# Refining a two-helix minibinder against a Clostridium transcriptional regulator

The starting design was a 73-residue minibinder that laid two helices against a helix-turn-helix transcriptional regulator from Clostridium cochlearium.

Target sequence: MLSQEKMKFLRILHGISQKELAKEIGCTRNHISMVENRNNVCTEDFYNKYIKAIYKISSAKNEVIEDKVAEVQTELKNIKNK

Starting design: SERLLRRYRRRLDRNLDAALRVMARINRVKARIKANGKSKRDLRKLKRYTRRFERLAKRIFKLFAKIAALEAQ

The structures described here were computed, and each mutation's effect was inferred from those predictions, not measured.

On the binder's first helix, Leu16, Ala19 and Leu20 gathered around the target's Phe9, while Asp13 and Asp17 formed salt bridges with the target's Lys6. On its second helix, Phe53 rested against the target's Phe9 and Leu13, Ile60 against Leu13, and Phe61 against His14 and Ile65. The binder's Phe64 nestled among the target's Leu10, His14, Ile51, Ile54 and Tyr55.

Each variant was made from the running best and compared with it. Mutations always refer to the binder.

## 1. E54Y

E54Y was predicted to be neutral. On the second helix, Glu54 had only grazed the target's Val69 and Gln73. Tyrosine settled against Val69, and the binder's Met23 reached the target's Phe9, but this extra packing brought no clear benefit. The starting design remained the running best.

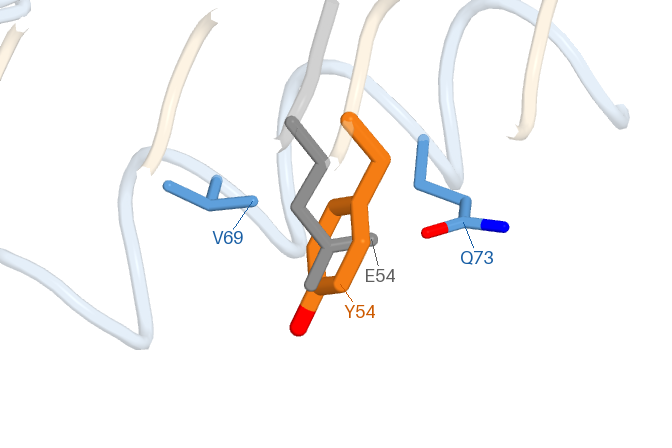
E54Y beside the target's Val69 and Gln73, with the old side chain in gray, the new one in orange and target residues in blue. The close-ups each come from a single predicted structure, whose polar contacts are dashed; the text counts only contacts that most of the models share.

## 2. F53K

F53K was expected to hurt badly. Phe53 had covered the target's Phe9 and Leu13, and with lysine there the binder could not be placed reliably. A charged group was probably a poor match for that greasy surface.

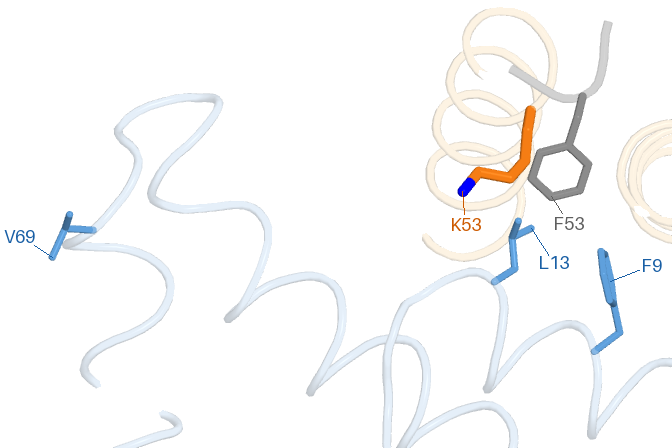
F53K with the target's Phe9, Leu13 and Val69.

## 3. A19L and I33V

Together, A19L and I33V had a strongly negative predicted effect. Ala19 had sat against the target's Phe9, whereas Ile33, farther along the first helix, had no consistent target contact. The variant gave no trustworthy binding arrangement. Leucine may have crowded Phe9, although the two mutations could not be judged separately.

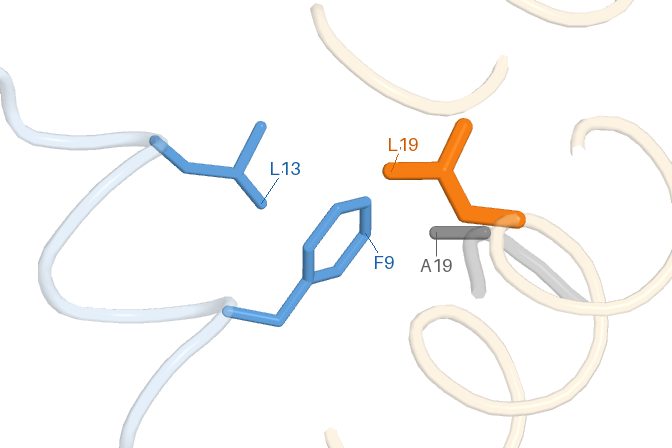
A19L near the target's Phe9 and Leu13.

## 4. K47Y

K47Y was predicted to impair binding. Lys47, on the second helix, had made no lasting contact, while tyrosine reached the target's Gln73 and Leu76. The binder moved, bringing its Leu43, Leu46 and Ala57 against the target's Ile79, Val72 and Ile65, respectively. These added contacts did not explain the setback, and the mutation was dropped.

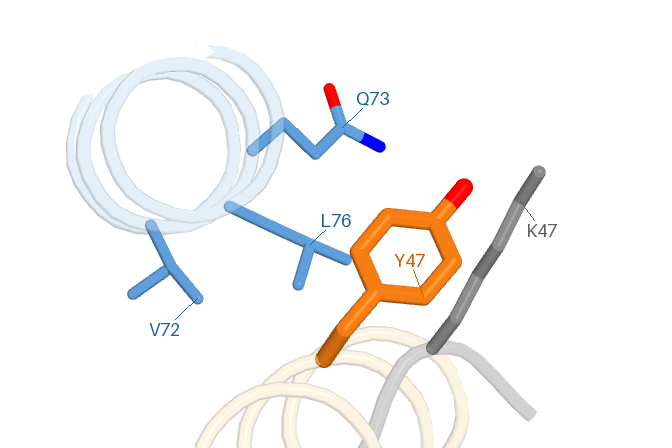
K47Y with the target's Val72, Gln73 and Leu76.

## 5. F53L

F53L was predicted to improve binding, and it became the running best. Leucine gave up the ring's contacts with the target's Phe9 and Leu13 and found no steady replacement. Elsewhere, the binder's Met23 met Phe9, its Leu20 traded Phe9 for Lys6, and its Glu71 touched the target's Tyr55. Given the lysine result, position 53 seemed to need a nonpolar side chain, with a smaller one perhaps letting its neighbors settle.

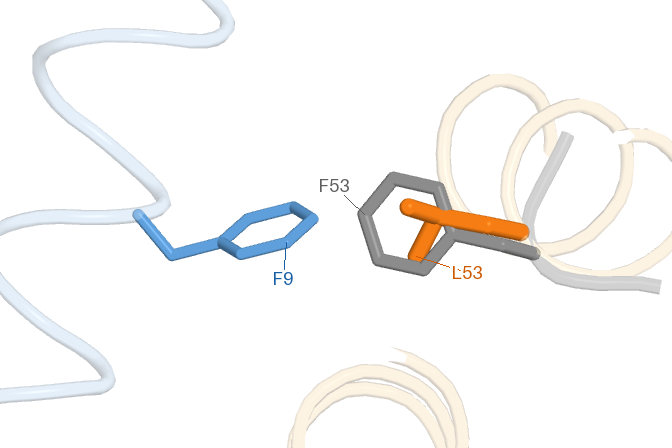
F53L near the target's Phe9, with the old binder superimposed on the new pose.

## 6. L20M and K58R

The combination of L20M and K58R was expected to hurt. Where Leu20 had touched only the target's Lys6, methionine spanned Glu5, Lys6 and Phe9. Neither lysine nor arginine at position 58, on the second helix, engaged the target consistently. The binder changed position and its Glu71 left the target's Tyr55, but the decline could not be assigned to either mutation. The pair was set aside.

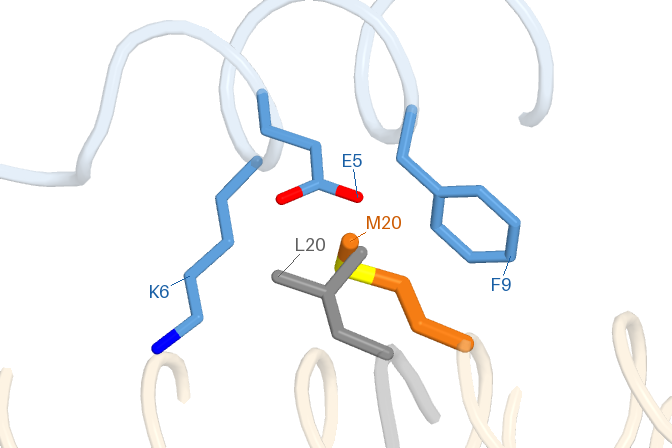
L20M beside the target's Glu5, Lys6 and Phe9.

## 7. L16Y

L16Y was predicted to be highly deleterious. Leu16 had been tucked among the target's Leu2, Lys6, Phe9 and Leu10, and the tyrosine variant had no dependable fit. A rigid ring tipped with a hydroxyl was probably too much for this enclosed, largely nonpolar spot.

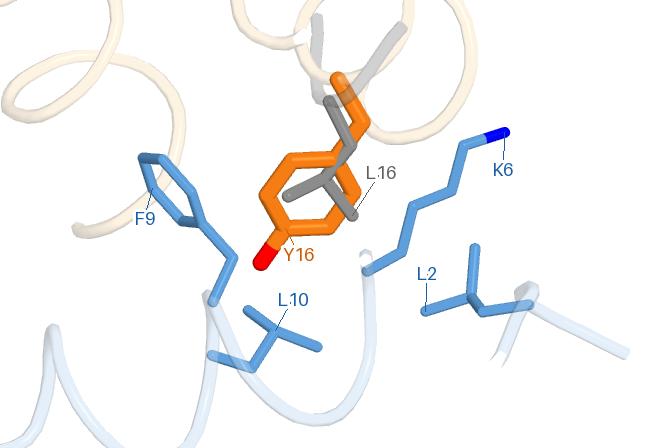
L16Y among the target's Leu2, Lys6, Phe9 and Leu10, with the variant overlaid on the earlier design's pose.

## 8. F64W

The predicted effect of F64W was sharply negative. Phe64 had filled the pocket lined by the target's Leu10, His14, Ile51, Ile54 and Tyr55. With tryptophan, no convincing complex emerged, suggesting that the pocket lacked room for a double ring.

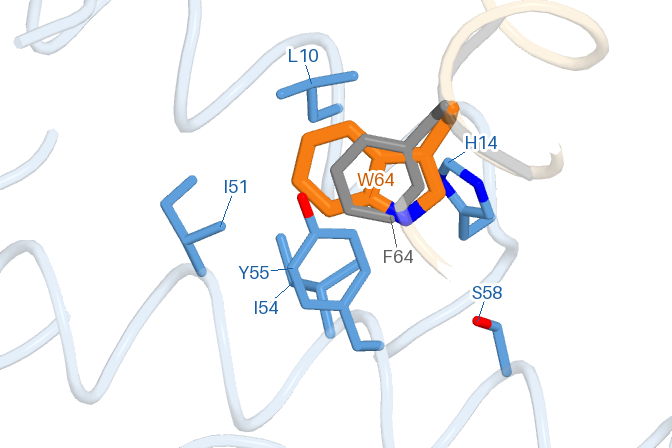
F64W with the target's Leu10, His14, Ile51, Ile54, Tyr55 and Ser58, the variant overlaid on the earlier design's pose.

## 9. L20M and E54I

Pairing L20M with E54I was expected to help, and both were carried forward. Methionine again extended position 20's reach from the target's Lys6 to Glu5 and Phe9 as well. Glu54 had lacked a stable contact in the running best, but isoleucine lay against the target's Val69, Val72 and Gln73, a mostly nonpolar patch that plausibly suited a branched hydrocarbon.

The binder reseated itself: its Asp13 leaned on the target's Lys6, Leu53 found Leu76, and Lys58 met Val69, while Glu71 left Tyr55. Neither mutation was tested alone, so the credit belonged to the pair.

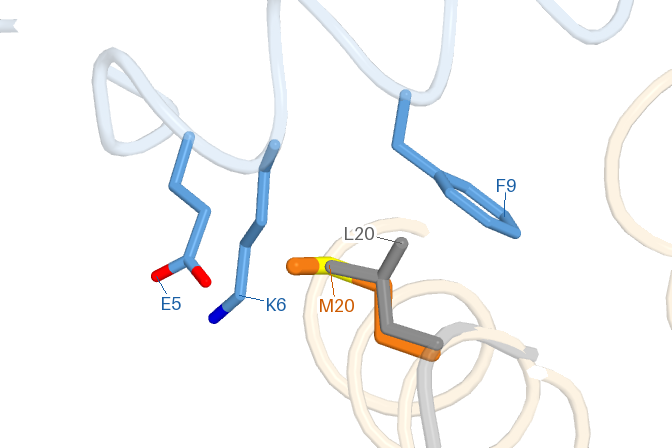
L20M with the target's Glu5, Lys6 and Phe9, the old binder superimposed on the new pose.

## 10. K62R

K62R was predicted to make little difference. Lysine and arginine both rested on the target's Ile65 from the second helix, and the binder's Asp17 gained some packing against the target's Lys6. Either long, basic side chain apparently served, so Lys62 stayed.

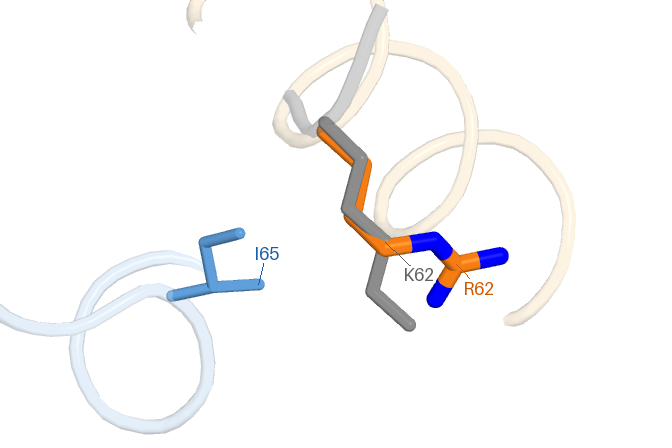
K62R against the target's Ile65.

## 11. K30S and I60A

K30S with I60A was predicted to impair binding severely. Lys30, on the first helix, had hydrogen-bonded to the backbone of the target's Leu76, and Ile60 had covered the target's Leu13. With both shortened, the binder's placement became uncertain. Serine probably could not reach as far, and alanine may have left a gap, but either loss could have been responsible.

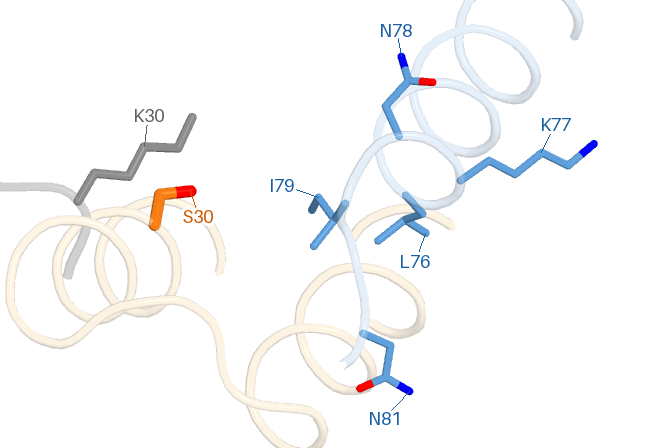
K30S near the target's Leu76, Lys77, Asn78, Ile79 and Asn81.

## 12. A19Y

A19Y was expected to hurt considerably. Alanine had fitted against the target's Phe9, whereas tyrosine contacted Leu13 instead. The binder's Leu16 and Met23 both lost Phe9, and Met23 also lost the target's Leu76. The ring seemed to disrupt packing that a methyl group allowed, consistent with the earlier variant containing A19L.

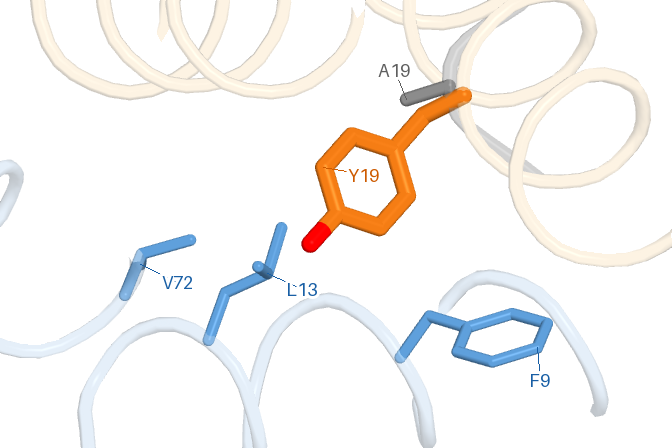
A19Y with the target's Phe9, Leu13 and Val72.

## 13. M20W

For M20W, the predicted effect was strongly negative. Met20 had stretched across the target's Glu5, Lys6 and Phe9, and tryptophan left the binder without a credible position. A broad, stiff ring system probably could not follow that surface as a slender chain could.

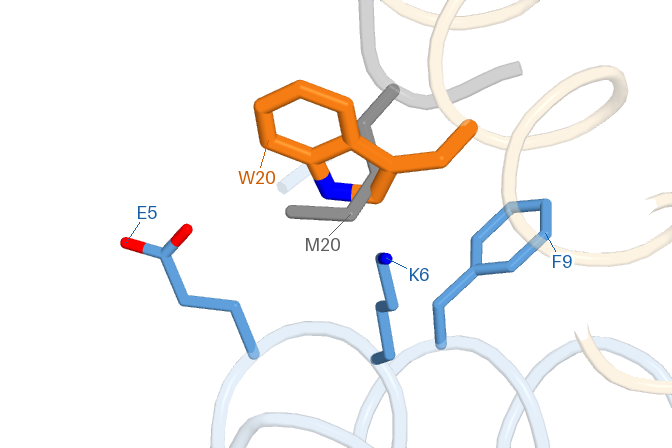
M20W beside the target's Glu5, Lys6 and Phe9.

## 14. K58Q and K62Q

K58Q and K62Q together were predicted to be very deleterious. The lysines had lain against the target's Val69 and Ile65, respectively, and neither glutamine held on. The binder's Asp13, Met23 and Ile54 also lost packing against the target's Lys6, Leu76 and Val72. Shorter hydrocarbon stems may have mattered, as may the loss of positive charge near an acidic stretch of the target.

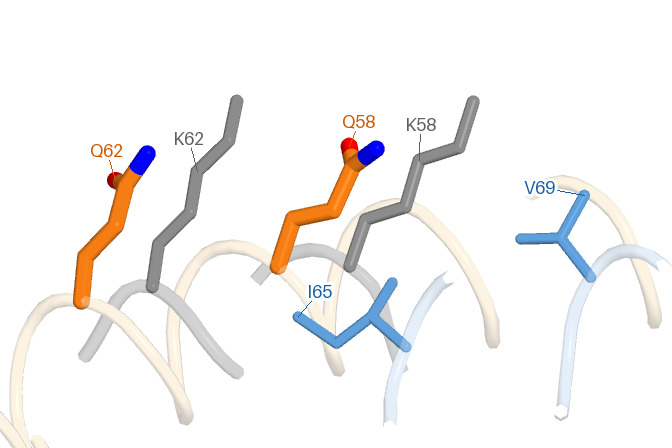
K58Q and K62Q with the target's Ile65 and Val69.

## 15. D17P and F64I

Combining D17P with F64I was expected to hurt a great deal. Proline removed Asp17's salt bridge to the target's Lys6 and may have strained the first helix. Of the pocket that Phe64 had filled, isoleucine touched only the target's Leu10. The binder slid, gaining contacts through its Leu12 and Leu43, while its Asp13 and Met20 lost packing against Lys6 and its Met23 left the target's Leu76. Either mutation could have accounted for the damage.

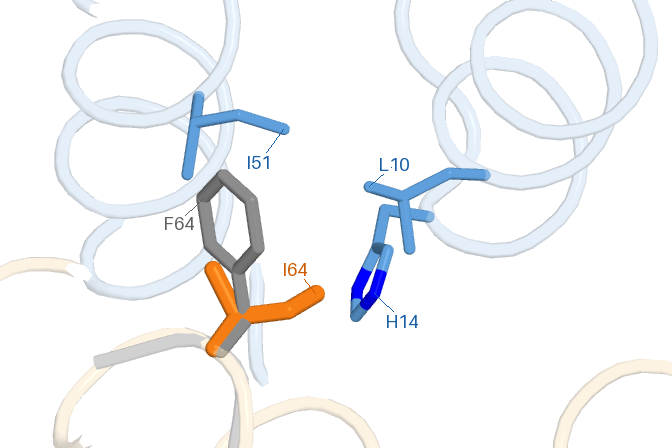
F64I near the target's Leu10, His14 and Ile51, with the old binder superimposed on the new pose.

## 16. L16V

L16V was predicted to impair binding substantially. Valine kept the target's Leu2 and Lys6 and touched Leu10, but lost Phe9. As the binder moved, its Met23 and Leu53 both left the target's Leu76, and new contacts, including a salt bridge from its Lys38 to the target's Glu75, did not compensate. With tyrosine also disfavored, position 16 appeared to need leucine's particular size and shape.

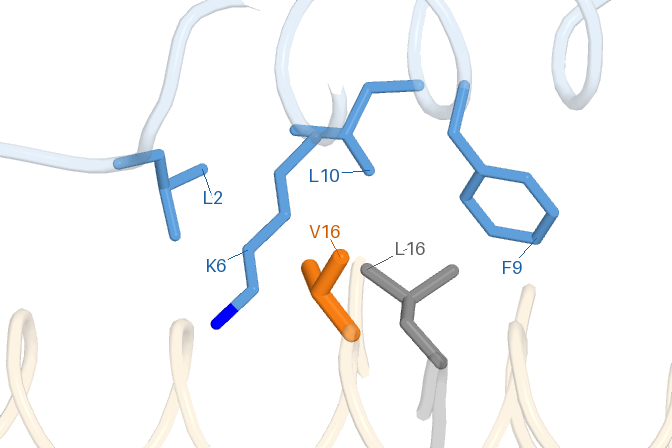
L16V among the target's Leu2, Lys6, Phe9 and Leu10.

## 17. D17L

The predicted effect of D17L was negative. Leucine still touched the target's Lys6 but could not form aspartate's salt bridge, and the binder's Leu16 exchanged the target's Phe9 for Leu10. Charge pairing seemed more useful here than nonpolar contact, so Asp17 was retained.

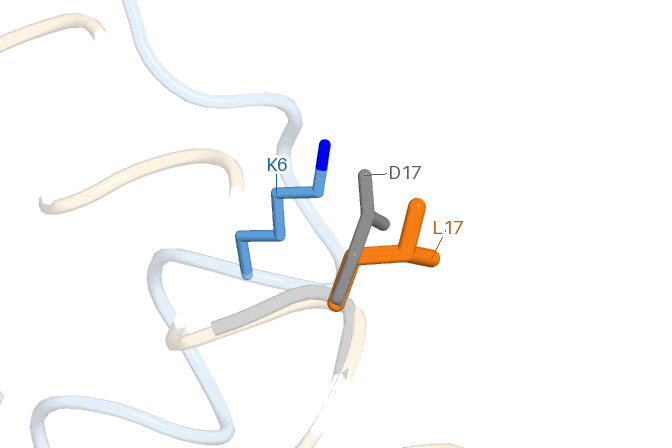
D17L beside the target's Lys6.

## 18. K58R

K58R was predicted to be beneficial, and it became the running best. Arginine preserved lysine's contact with the target's Val69 and added a salt bridge to Glu66, the likely source of the gain. In variant 6, the same arginine had found no partner. The seating adopted once Ile54 was present may have brought Glu66 within reach.

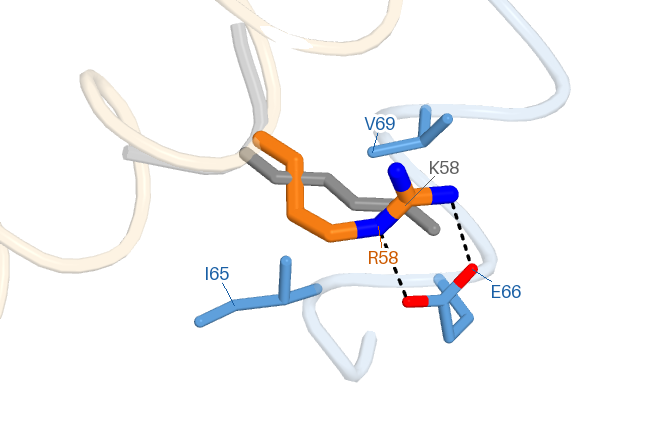
K58R with the target's Ile65, Glu66 and Val69.

## What this target wants from a binder

The best design overall carried L20M, F53L, E54I and K58R. It had a confidently modelled interface and was predicted to bind far better than the starting design.

Final design: SERLLRRYRRRLDRNLDAAMRVMARINRVKARIKANGKSKRDLRKLKRYTRRLIRLARRIFKLFAKIAALEAQ

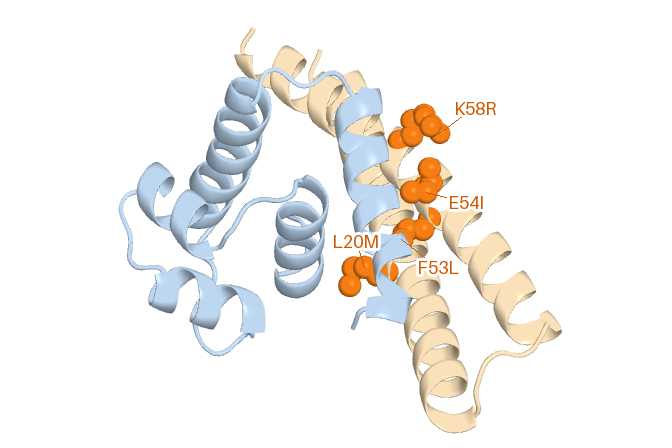
The final complex, with the target in pale blue, the binder in pale orange and side chains that differ from the start as orange spheres.

On the binder's first helix, the predictions favored a close fit around the target's Phe9: leucine at 16, a small alanine at 19 and a flexible methionine at 20, supported by Met23. They preferred aspartate at 17, which joined Asp13 in pairing with the target's Lys6.

On the second helix, they favored keeping phenylalanine at 64, in the pocket between the target's Leu10 and Tyr55, with Ile60 and the untested Phe61 covering Leu13. The binder's Leu53 and Ile54 supplied compact nonpolar surfaces for the target's Leu76 and Val72. Long, basic side chains suited 58 and 62, with arginine at 58 preferred once it could reach the target's Glu66.

The predictions argued against aromatic bulk at binder positions 16, 19 and 20, valine at 16, tyrosine at 47, lysine at 53 and tryptophan at 64. They also disfavored shortening 30 and 60 together, replacing both 58 and 62 with glutamine, and combining proline at 17 with isoleucine at 64. Extra contacts were no guarantee of progress, since several variants gained them and still fared worse.